Side-chain choices for a nanobody against a DUF302 protein

The starting design is a nanobody that sits against the helices of a DUF302 domain-containing protein from unclassified Flavobacteriales.

Target: MYYIEKNVNMPIEKADEKVREALKEVGFGIITEIDMQATLKKKIDKDIKPYKILGACNPNFAYQAIQEEEKIGIMLPCNVPLIDNGDGTTNVAVMNPVTALSIVGNDKIIPFAEEVKVLLEKALNSL

Starting design: EVQLQASGGGLVQPGGSLRLSCAASGITSSIKLMSWYRQAPGKQREVVATIFSSGSTLYQDSVEGRFTISRDMAKNTVYLQMNSLKPEDTAVYFCNAFVTSGETVDYWGQGTQVTVSS

Here is the predicted structure of the unmutated complex.
């Protein structure tokens, strides 16, 4: 599966706060975000439930990955969708870096992907 | 029962050194990583250093070059060697183990106080 996930018993605004705290505790900062609900309403006048994408980055891993695979920026940052389930809970999903980065075909980045996966699992577990 | 016992804290002058130890007992599953965290009064807890099962390490930028995380696999013990200590390193230090066999479990030790002052 290309993602790992957890449902949290809180609305998306609170989940956003908690996810940022959890990622920070494992060394990931949020460097970008996309409000997909607002974007689709603005651009094509379509309604979806609240949907936000956070871009999480650990600078040490990003630096090492770029040294080994210059165009790895196609796969960065680690995207973290937050999706309102419509029942007071929020789905938090994150890229499974081992599965997703395997398509790059560079064995030198697989150890980084495994370590990032463990950190992201730890962050989700803390929610 | 899993227990993480942290020790080695104390009062030290700026520029001094301390070595923290965290002995883990009761863990029957594979440890994926062990980390040291710290929390100063009124601040959010922050990760200081991590050692993965592979032996790879990560450090917070403010401690890199001064702190070294290591482990003794035979004793299930992780260490934090803290050199060139500064007043801003004053905090309660906590050790942590992340285990993923069966249920995913995050274990925390009791803190040990480190105080750096003249």
């Amino acid at each position: 599966m290309y993602y790992i996930e957890k449902n949290v018993n809180m609305p998306i605004e609170k989940a956003d706060e908690k996810v940022r705290e959890a990622l920070k505790e494992v060394g990931f900062g949020i460097i970008t975000e996309i409000d997909m609900q607002a974007t689709l309403k603005k651009k094509i006048d379509k309604d979806i439930k609240p949907y936000k994408i956070l871009g999480a980055c650990n600078p040490n891993f990003a630096y090492q990955a770029i040294q080994e695979e210059e165009k790895i920026g196609i796969m960065l940052p680690c995207n973290v969708p937050l999706i309102d389930n419509g029942d007071g809970t929020t789905n938090v999903a994150v890229m499974n870096p081992v599965t997703a980065l395997s398509i790059v075909g560079n064995d030198k980045i697989i150890p980084f992907a495994e370590e990032v996966k463990v950190l992201l699992e730890k962050a989700l577990n803390s929610l | 029962e899993v227990q993480l016992q942290a020790s080695g804290g104390g009062l030290v002058q700026p520029g001094g050194s301390l070595r923290l130890s965290c002995a883990a007992s009761g863990i029957t599953s594979s440890i994926k990583l062990m980390s040291w965290y710290r929390q100063a009064p009124g601040k959010q807890r922050e990760v200081v250093a991590t050692i993965f099962s592979s032996g790879s390490t990560l450090y917070q930028d403010s401690v890199e070059g001064r702190f070294t995380i290591s482990r003794d696999m035979a004793k299930n013990t992780v260490y934090l060697q803290m050199n060139s200590l500064k007043p801003e390193d004053t905090a309660v230090y906590f050790c942590n183990a992340f285990v993923t066999s069966g249920e995913t479990v995050d274990y925390w030790g009791q803190g040990t106080q480190v105080t750096v002052s003249s």

Numbering is sequential along each chain, not by an antibody scheme. Every structure and binding change here is computed, not measured.

The binder's framework meets the target's Glu25 through Tyr37, Arg45 and Val47. CDR2 covers the target's Phe61, Glu115 and Leu119, while CDR1 and CDR3 lie along its Val118, Glu121, Lys122 and Asn125. The starting design is the first running best. Edits are always to the binder, and the residues it touches are the target's.

Would tyrosine 59 to tryptophan, phenylalanine 98 to leucine and aspartate 106 to arginine weaken binding? Tyr59 grazes Asn60, Phe98 rests on Val118, Glu121, Lys122 and Asn125, and Asp106 forms a salt bridge with Lys122. Yes, predicted binding is far weaker. No reliable pose emerges; facing Lys122 with a positive charge may contribute.

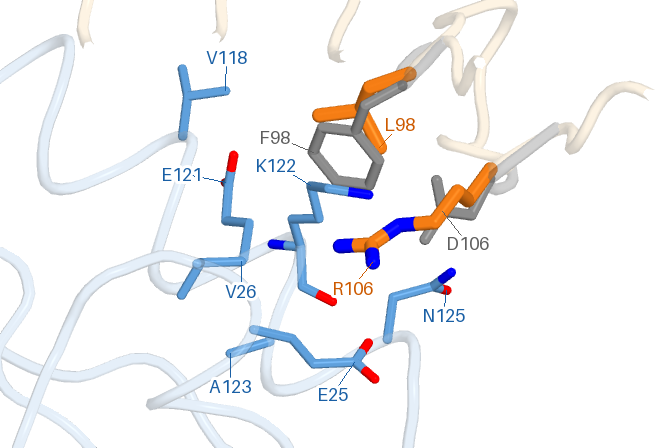
Leu98 and Arg106 near Val118, Glu121, Lys122 and Asn125, overlaid on the earlier pose, with old side chains gray, new ones orange and target residues blue. Dashes in these pictures mark polar contacts in a single prediction; the discussion ignores those that don't recur across predictions.

Could you tell me whether phenylalanine 52 to leucine with asparagine 96 to arginine improves affinity? Phe52 lies against Phe61, Glu115 and Leu119, and Asn96 hydrogen-bonds to Lys122. No, predicted affinity drops sharply. The binder's placement is uncertain. Leucine offers less surface, and arginine could repel Lys122.

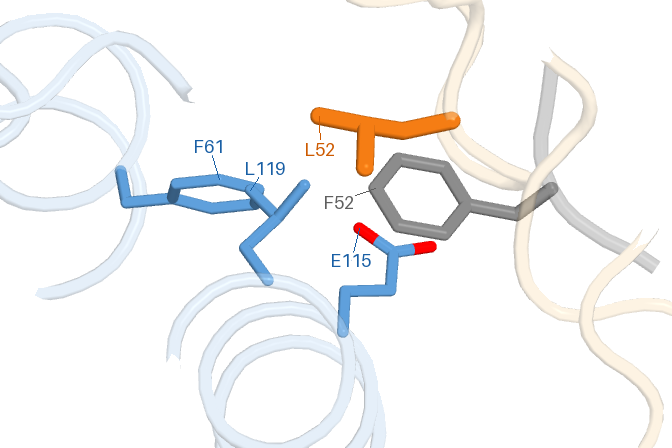
Phenylalanine 52 to leucine, beside Phe61, Glu115 and Leu119.

Can I order asparagine 96 to glutamine with phenylalanine 98 to valine without losing binding? Both original residues touch Lys122, and Phe98 also covers its helical neighbors. No, binding is expected to fall steeply. There is no dependable pose, but valine probably cannot span what the ring does, and glutamine may overreach.

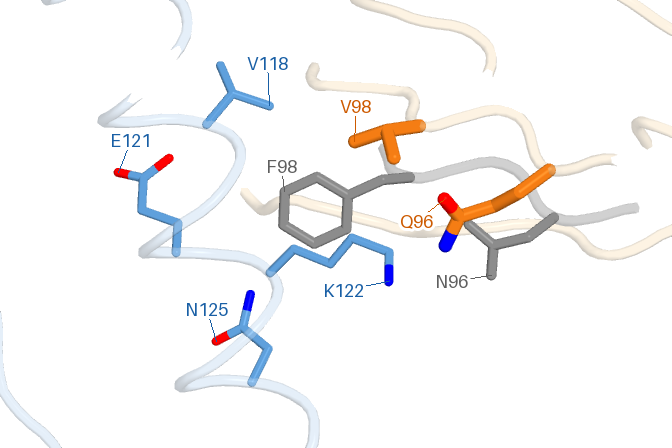
Gln96 and Val98 with Val118, Glu121, Lys122 and Asn125.

Would phenylalanine 52 to tryptophan with phenylalanine 98 to tyrosine bind less well than the running best? These rings cover the patches around Leu119 and Val118, respectively. Yes, it is predicted to bind less well. Trp52 adds a hydrogen bond to Glu115's backbone, and Tyr98 trades packing on Asn125 for a hydrogen bond. The binder's Lys32 and Tyr37 gain polar contacts, but Ser54 loses Glu115. The larger rings may unsettle the fit.

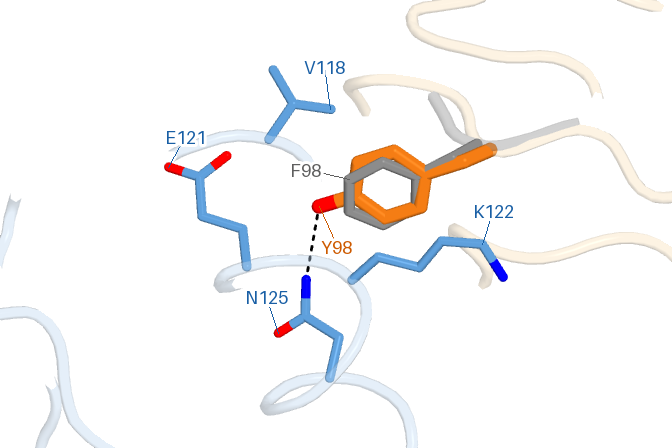
Phenylalanine 98 to tyrosine, beside Val118, Glu121, Lys122 and Asn125.

I'd be obliged to know whether serine 56 to threonine with asparagine 96 to glutamate improves affinity. Ser56 hydrogen-bonds to Glu115, and Asn96 to Lys122. No, computed affinity drops greatly. Yet Thr56 keeps its bond and adds packing, and Glu96 forms a salt bridge with Lys122. These contacts do not explain the loss.

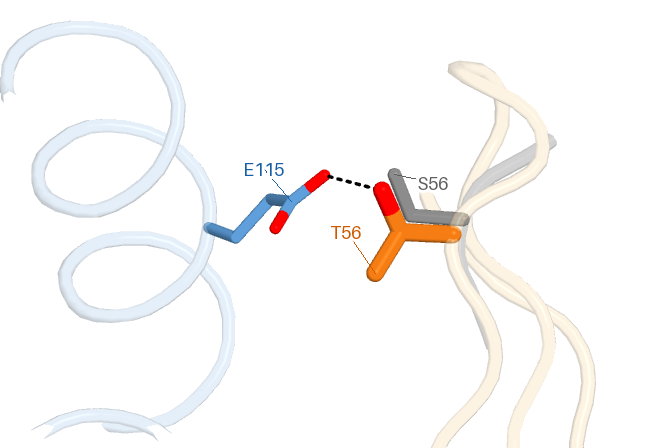
Serine 56 to threonine, beside Glu115.

Is it safe to order asparagine 96 to leucine, threonine 104 to arginine and aspartate 106 to asparagine? Asn96 and Asp106 hold Lys122, while Thr104 leans on Asn125. No, a large loss of binding is predicted. The pose is unresolved, plausibly because Lys122 loses both a hydrogen-bond acceptor and its countercharge.

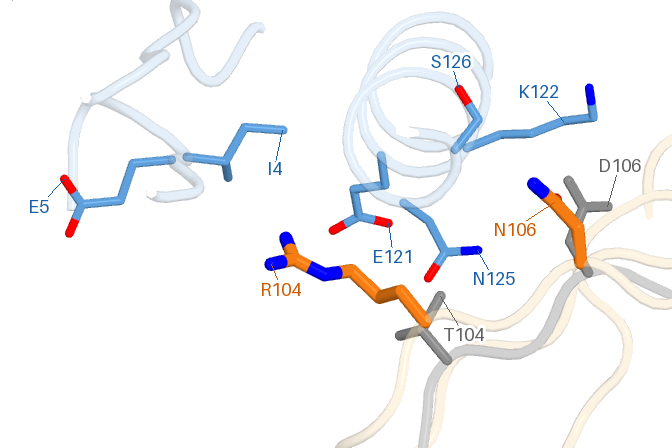
Arg104 and Asn106 near Glu121, Lys122 and Asn125.

Would leucine 33 to tryptophan, phenylalanine 52 to aspartate and valine 105 to tyrosine weaken binding? Leu33 contacts Val118 and Lys122, Phe52 covers Phe61, Glu115 and Leu119, and Val105 skims Asn125. Yes, modelled binding is much weaker. No convincing complex forms. Aspartate seems ill suited to a greasy patch beside a glutamate, and tryptophan may be too bulky.

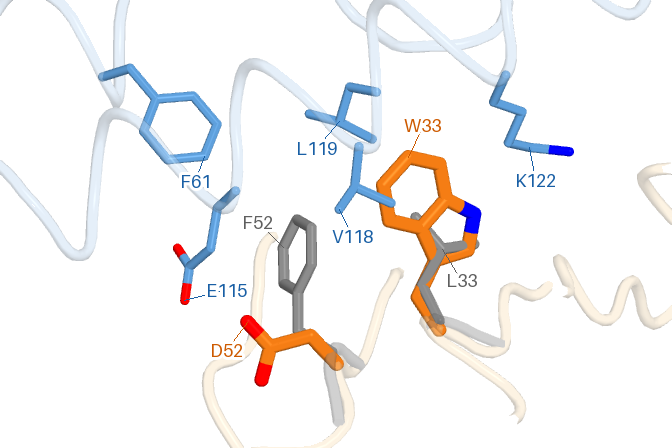
Trp33 and Asp52 overlaid on the earlier pose, near Phe61, Glu115, Val118, Leu119 and Lys122.

Could you say whether lysine 32 to glutamate, glycine 102 to serine and threonine 104 to leucine improve affinity? Lys32 touches Val118, Gly102 has no lasting partner, and Thr104 meets Asn125. No, predicted affinity drops. Glu32 keeps Val118, Ser102 stays free, and Leu104 adds packing on Glu121 and a backbone hydrogen bond to Asn125. The contacts leave the decline unexplained, though replacing glycine could restrict the loop.

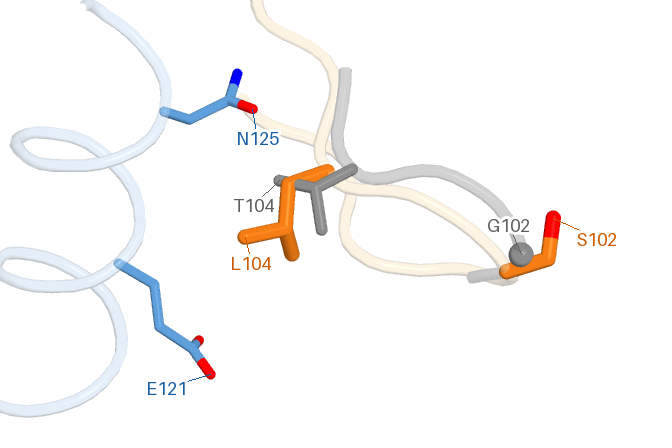
Ser102 and Leu104 with Glu121 and Asn125.

Can I order leucine 33 to tyrosine with threonine 104 to leucine and keep binding? Leu33 sits against Val118 and Lys122, and Thr104 against Asn125. No, binding is expected to drop heavily. The docking is unreliable. As with tryptophan, a big ring at 33 may crowd the helix.

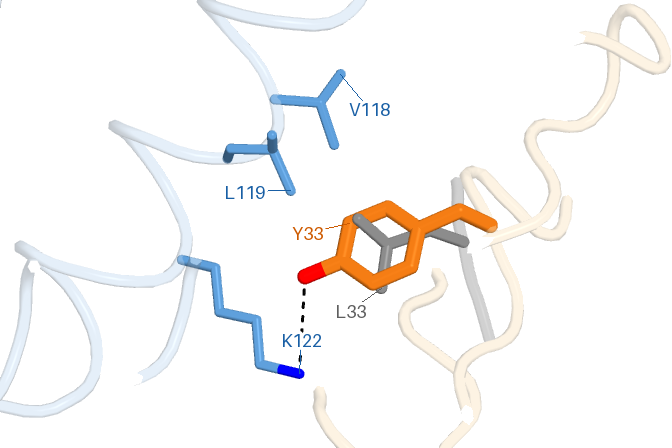
Leucine 33 to tyrosine, beside Val118, Leu119 and Lys122.

Would threonine 100 to arginine with threonine 104 to leucine bind less well? Thr100 only brushes Glu121, and Thr104 rests on Asn125. No, it is predicted to bind better, and both edits enter the running best. Arg100 forms a salt bridge with Glu121, while Leu104 lies against that glutamate and hydrogen-bonds to Asn125 through its backbone. Elsewhere, Val47 reaches Val26 and Tyr59's backbone bonds to Asn60. Engaging Glu121 with both charge and packing probably helps.

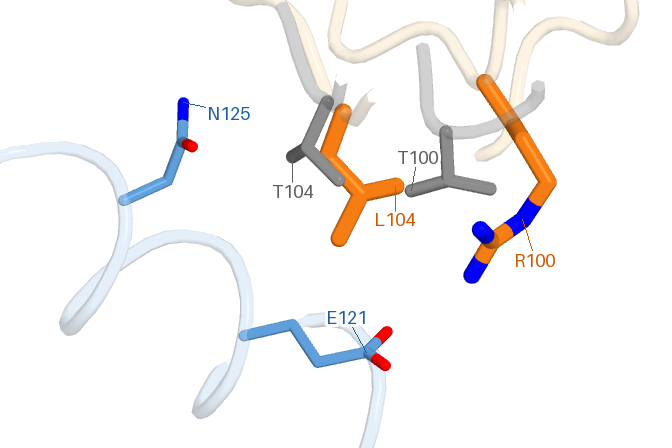
Arg100 and Leu104 with Glu121 and Asn125.

Please tell me whether leucine 33 to isoleucine, phenylalanine 52 to leucine and tyrosine 59 to leucine improve affinity. Leu33 touches Val118 and Lys122, Phe52 spans Phe61, Glu115 and Leu119, and Tyr59 bonds to Asn60. No, computed affinity drops. Ile33 gains Leu119, but Leu52 misses Phe61, Leu59 leaves Asn60, and the framework's Tyr37 and Arg45 release Glu25. The binder may have shifted away from these anchors.

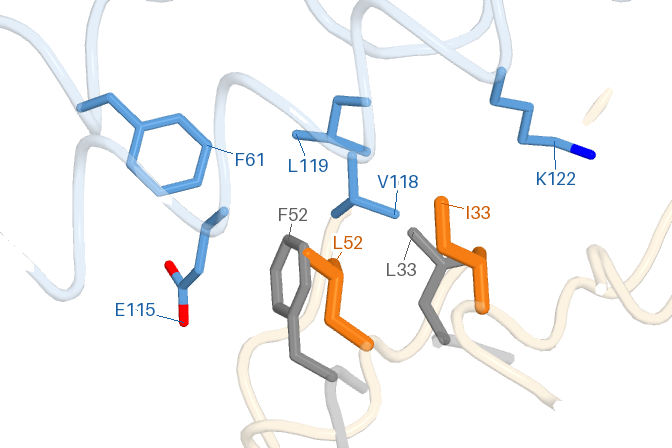
Ile33 and Leu52 with Phe61, Glu115, Val118, Leu119 and Lys122.

May I safely order serine 56 to lysine, phenylalanine 98 to tyrosine and aspartate 106 to asparagine? Ser56 bonds to Glu115, Phe98 lies along the helix from Val118 to Asn125, and Asp106 pairs with Lys122. No, predicted binding falls a long way. No pose is trustworthy. Removing Lys122's countercharge is again a suspect, though it is not tested alone.

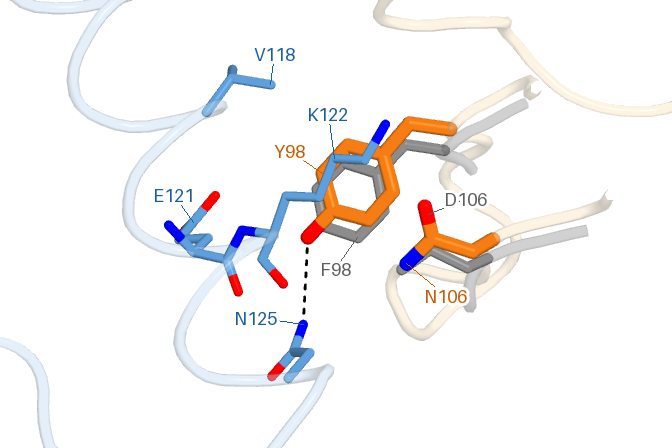
Tyr98 and Asn106 with Val118, Glu121, Lys122 and Asn125.

Would arginine 100 to lysine with serine 101 to glycine bind less well than the running best? Arg100 pairs with Glu121, and Ser101 has no regular contact. No, it is predicted to bind about as well, and the running best stands. Neither new residue holds the target steadily, so the salt bridge appears dispensable, unless glycine offsets its loss.

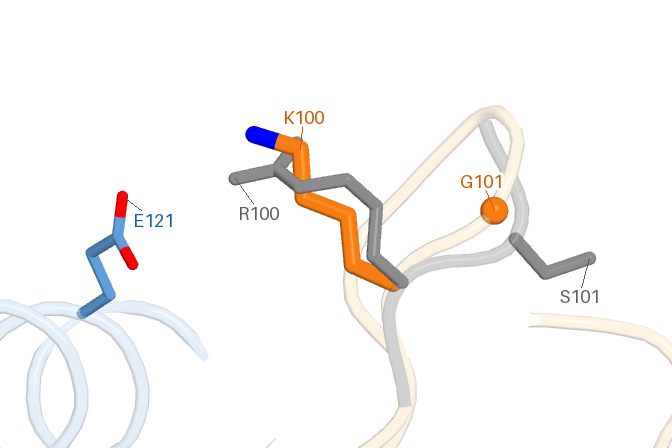
Lys100 and Gly101 with Glu121.

I'd be grateful to learn whether serine 54 to threonine with leucine 104 to isoleucine improves affinity. Ser54 hydrogen-bonds to Glu115, and Leu104 engages Glu121 and Asn125. No, modelled affinity drops sharply. Thr54 hardly reaches Glu115, and Ile104 keeps only packing on Asn125. Leu58 also loses Asn60, and Phe98 loses Asn125. Both new side chains branch next to the backbone, which may spoil the fit.

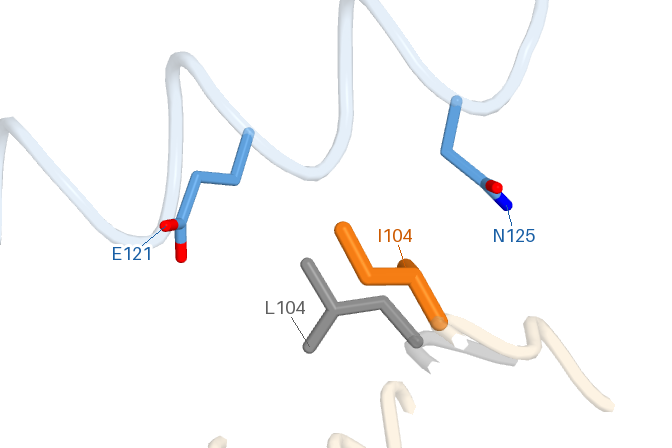
Leucine 104 to isoleucine, beside Glu121 and Asn125.

Can I order lysine 32 to glutamate, serine 56 to glycine and valine 99 to threonine without losing binding? Lys32 rests on Val118, Ser56 bonds to Glu115, and Val99 has no steady partner. Yes, binding is predicted to improve, and all three edits join the running best. Glu32 still meets Val118, Gly56 gives up the hydrogen bond, and Thr99 remains free. The contacts do not account for the gain, and Glu32 also appears in an earlier candidate that fares worse.

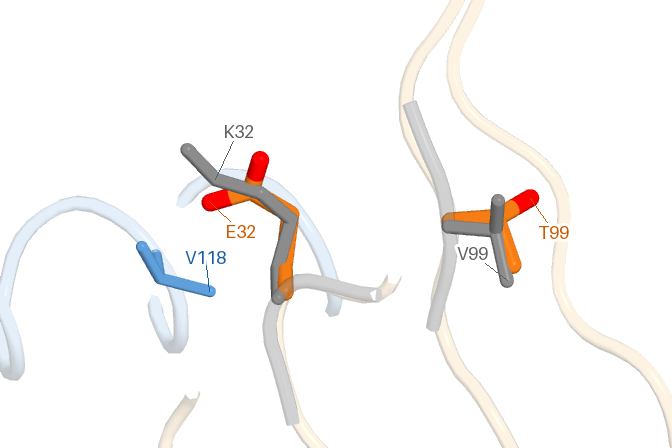
Glu32 and Thr99 with Val118.

Would phenylalanine 52 to tyrosine, leucine 58 to phenylalanine and leucine 104 to alanine weaken binding? Phe52 and Leu58 share Phe61, Leu58 also touches Asn60, and Leu104 covers Glu121 and Asn125. Yes, computed binding is far weaker. The binder finds no settled position. Larger side chains may crowd Phe61, while alanine offers little packing.

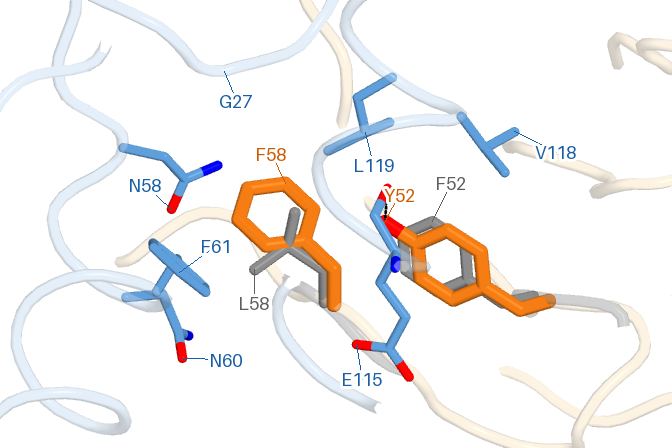
Tyr52 and Phe58 near Asn60, Phe61, Glu115 and Leu119.

Could you tell me whether glutamate 32 to phenylalanine, tyrosine 59 to tryptophan and phenylalanine 98 to tryptophan improve affinity? Glu32 touches Val118, Tyr59 bonds to Asn60, and Phe98 spans Val118 to Asn125. No, predicted affinity falls steeply. The pose is doubtful, perhaps because two enlarged side chains compete for room over Val118.

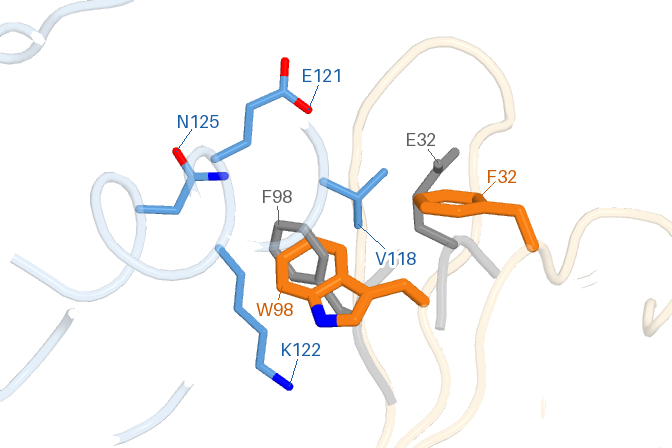
Phe32 and Trp98 with Val118, Glu121, Lys122 and Asn125.

Can I order leucine 33 to phenylalanine, serine 54 to leucine and glycine 56 to serine without worry? Leu33 contacts Val118 and Lys122, Ser54 bonds to Glu115, and Gly56 just brushes it. No, binding is expected to drop. Phe33 gains Leu119 and Ser56 bonds to Glu115 again, but Leu54 loses that glutamate. Despite small gains elsewhere, Phe98 leaves Val118 and Leu104 loses its bond to Asn125, suggesting that the added bulk displaces CDR3.

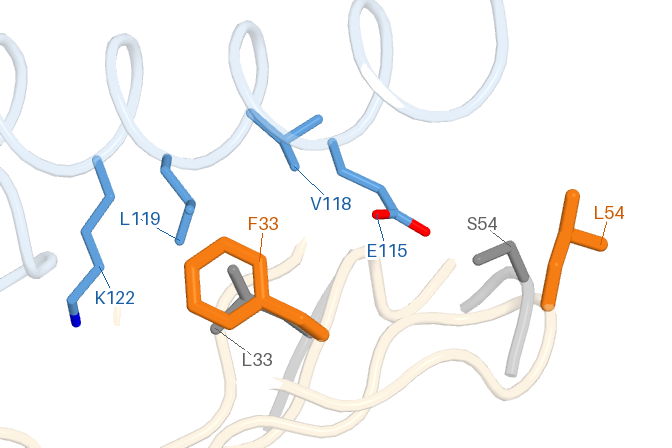
Phe33 and Leu54 with Glu115, Val118, Leu119 and Lys122.

The best design overall carries Glu32, Gly56, Thr99, Arg100 and Leu104. It is predicted to bind far better than the start, with a confidently modelled interface.

Final design: EVQLQASGGGLVQPGGSLRLSCAASGITSSIELMSWYRQAPGKQREVVATIFSSGGTLYQDSVEGRFTISRDMAKNTVYLQMNSLKPEDTAVYFCNAFTRSGELVDYWGQGTQVTVSS

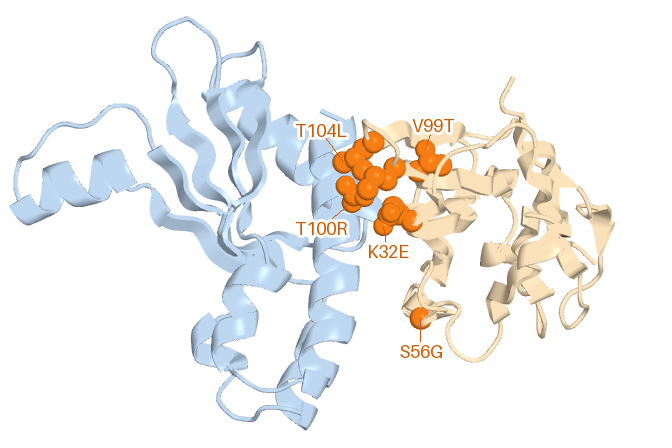
The final complex, with the target pale blue, the binder pale orange and changed side chains as orange spheres.

The predictions favor a binder with Phe52 and Leu58 over the target's Phe61, and Leu33 and Phe98 over its Val118 and Lys122. They favor small, polar Ser54 at Glu115, neutral Asn96 and acidic Asp106 at Lys122, and framework Tyr37 and Arg45 at Glu25. Leu104 suits Glu121 and Asn125 in the best design, although it does not rescue every combination. Arginine or lysine can serve at 100, and 56 needs no hydrogen bond.

Because the edits come in groups, individual blame is uncertain. Still, the predictions argue against large rings at 33, replacing either phenylalanine, putting positive charge beside Lys122, and branched side chains at 54. Extra contacts alone do not ensure better predicted binding.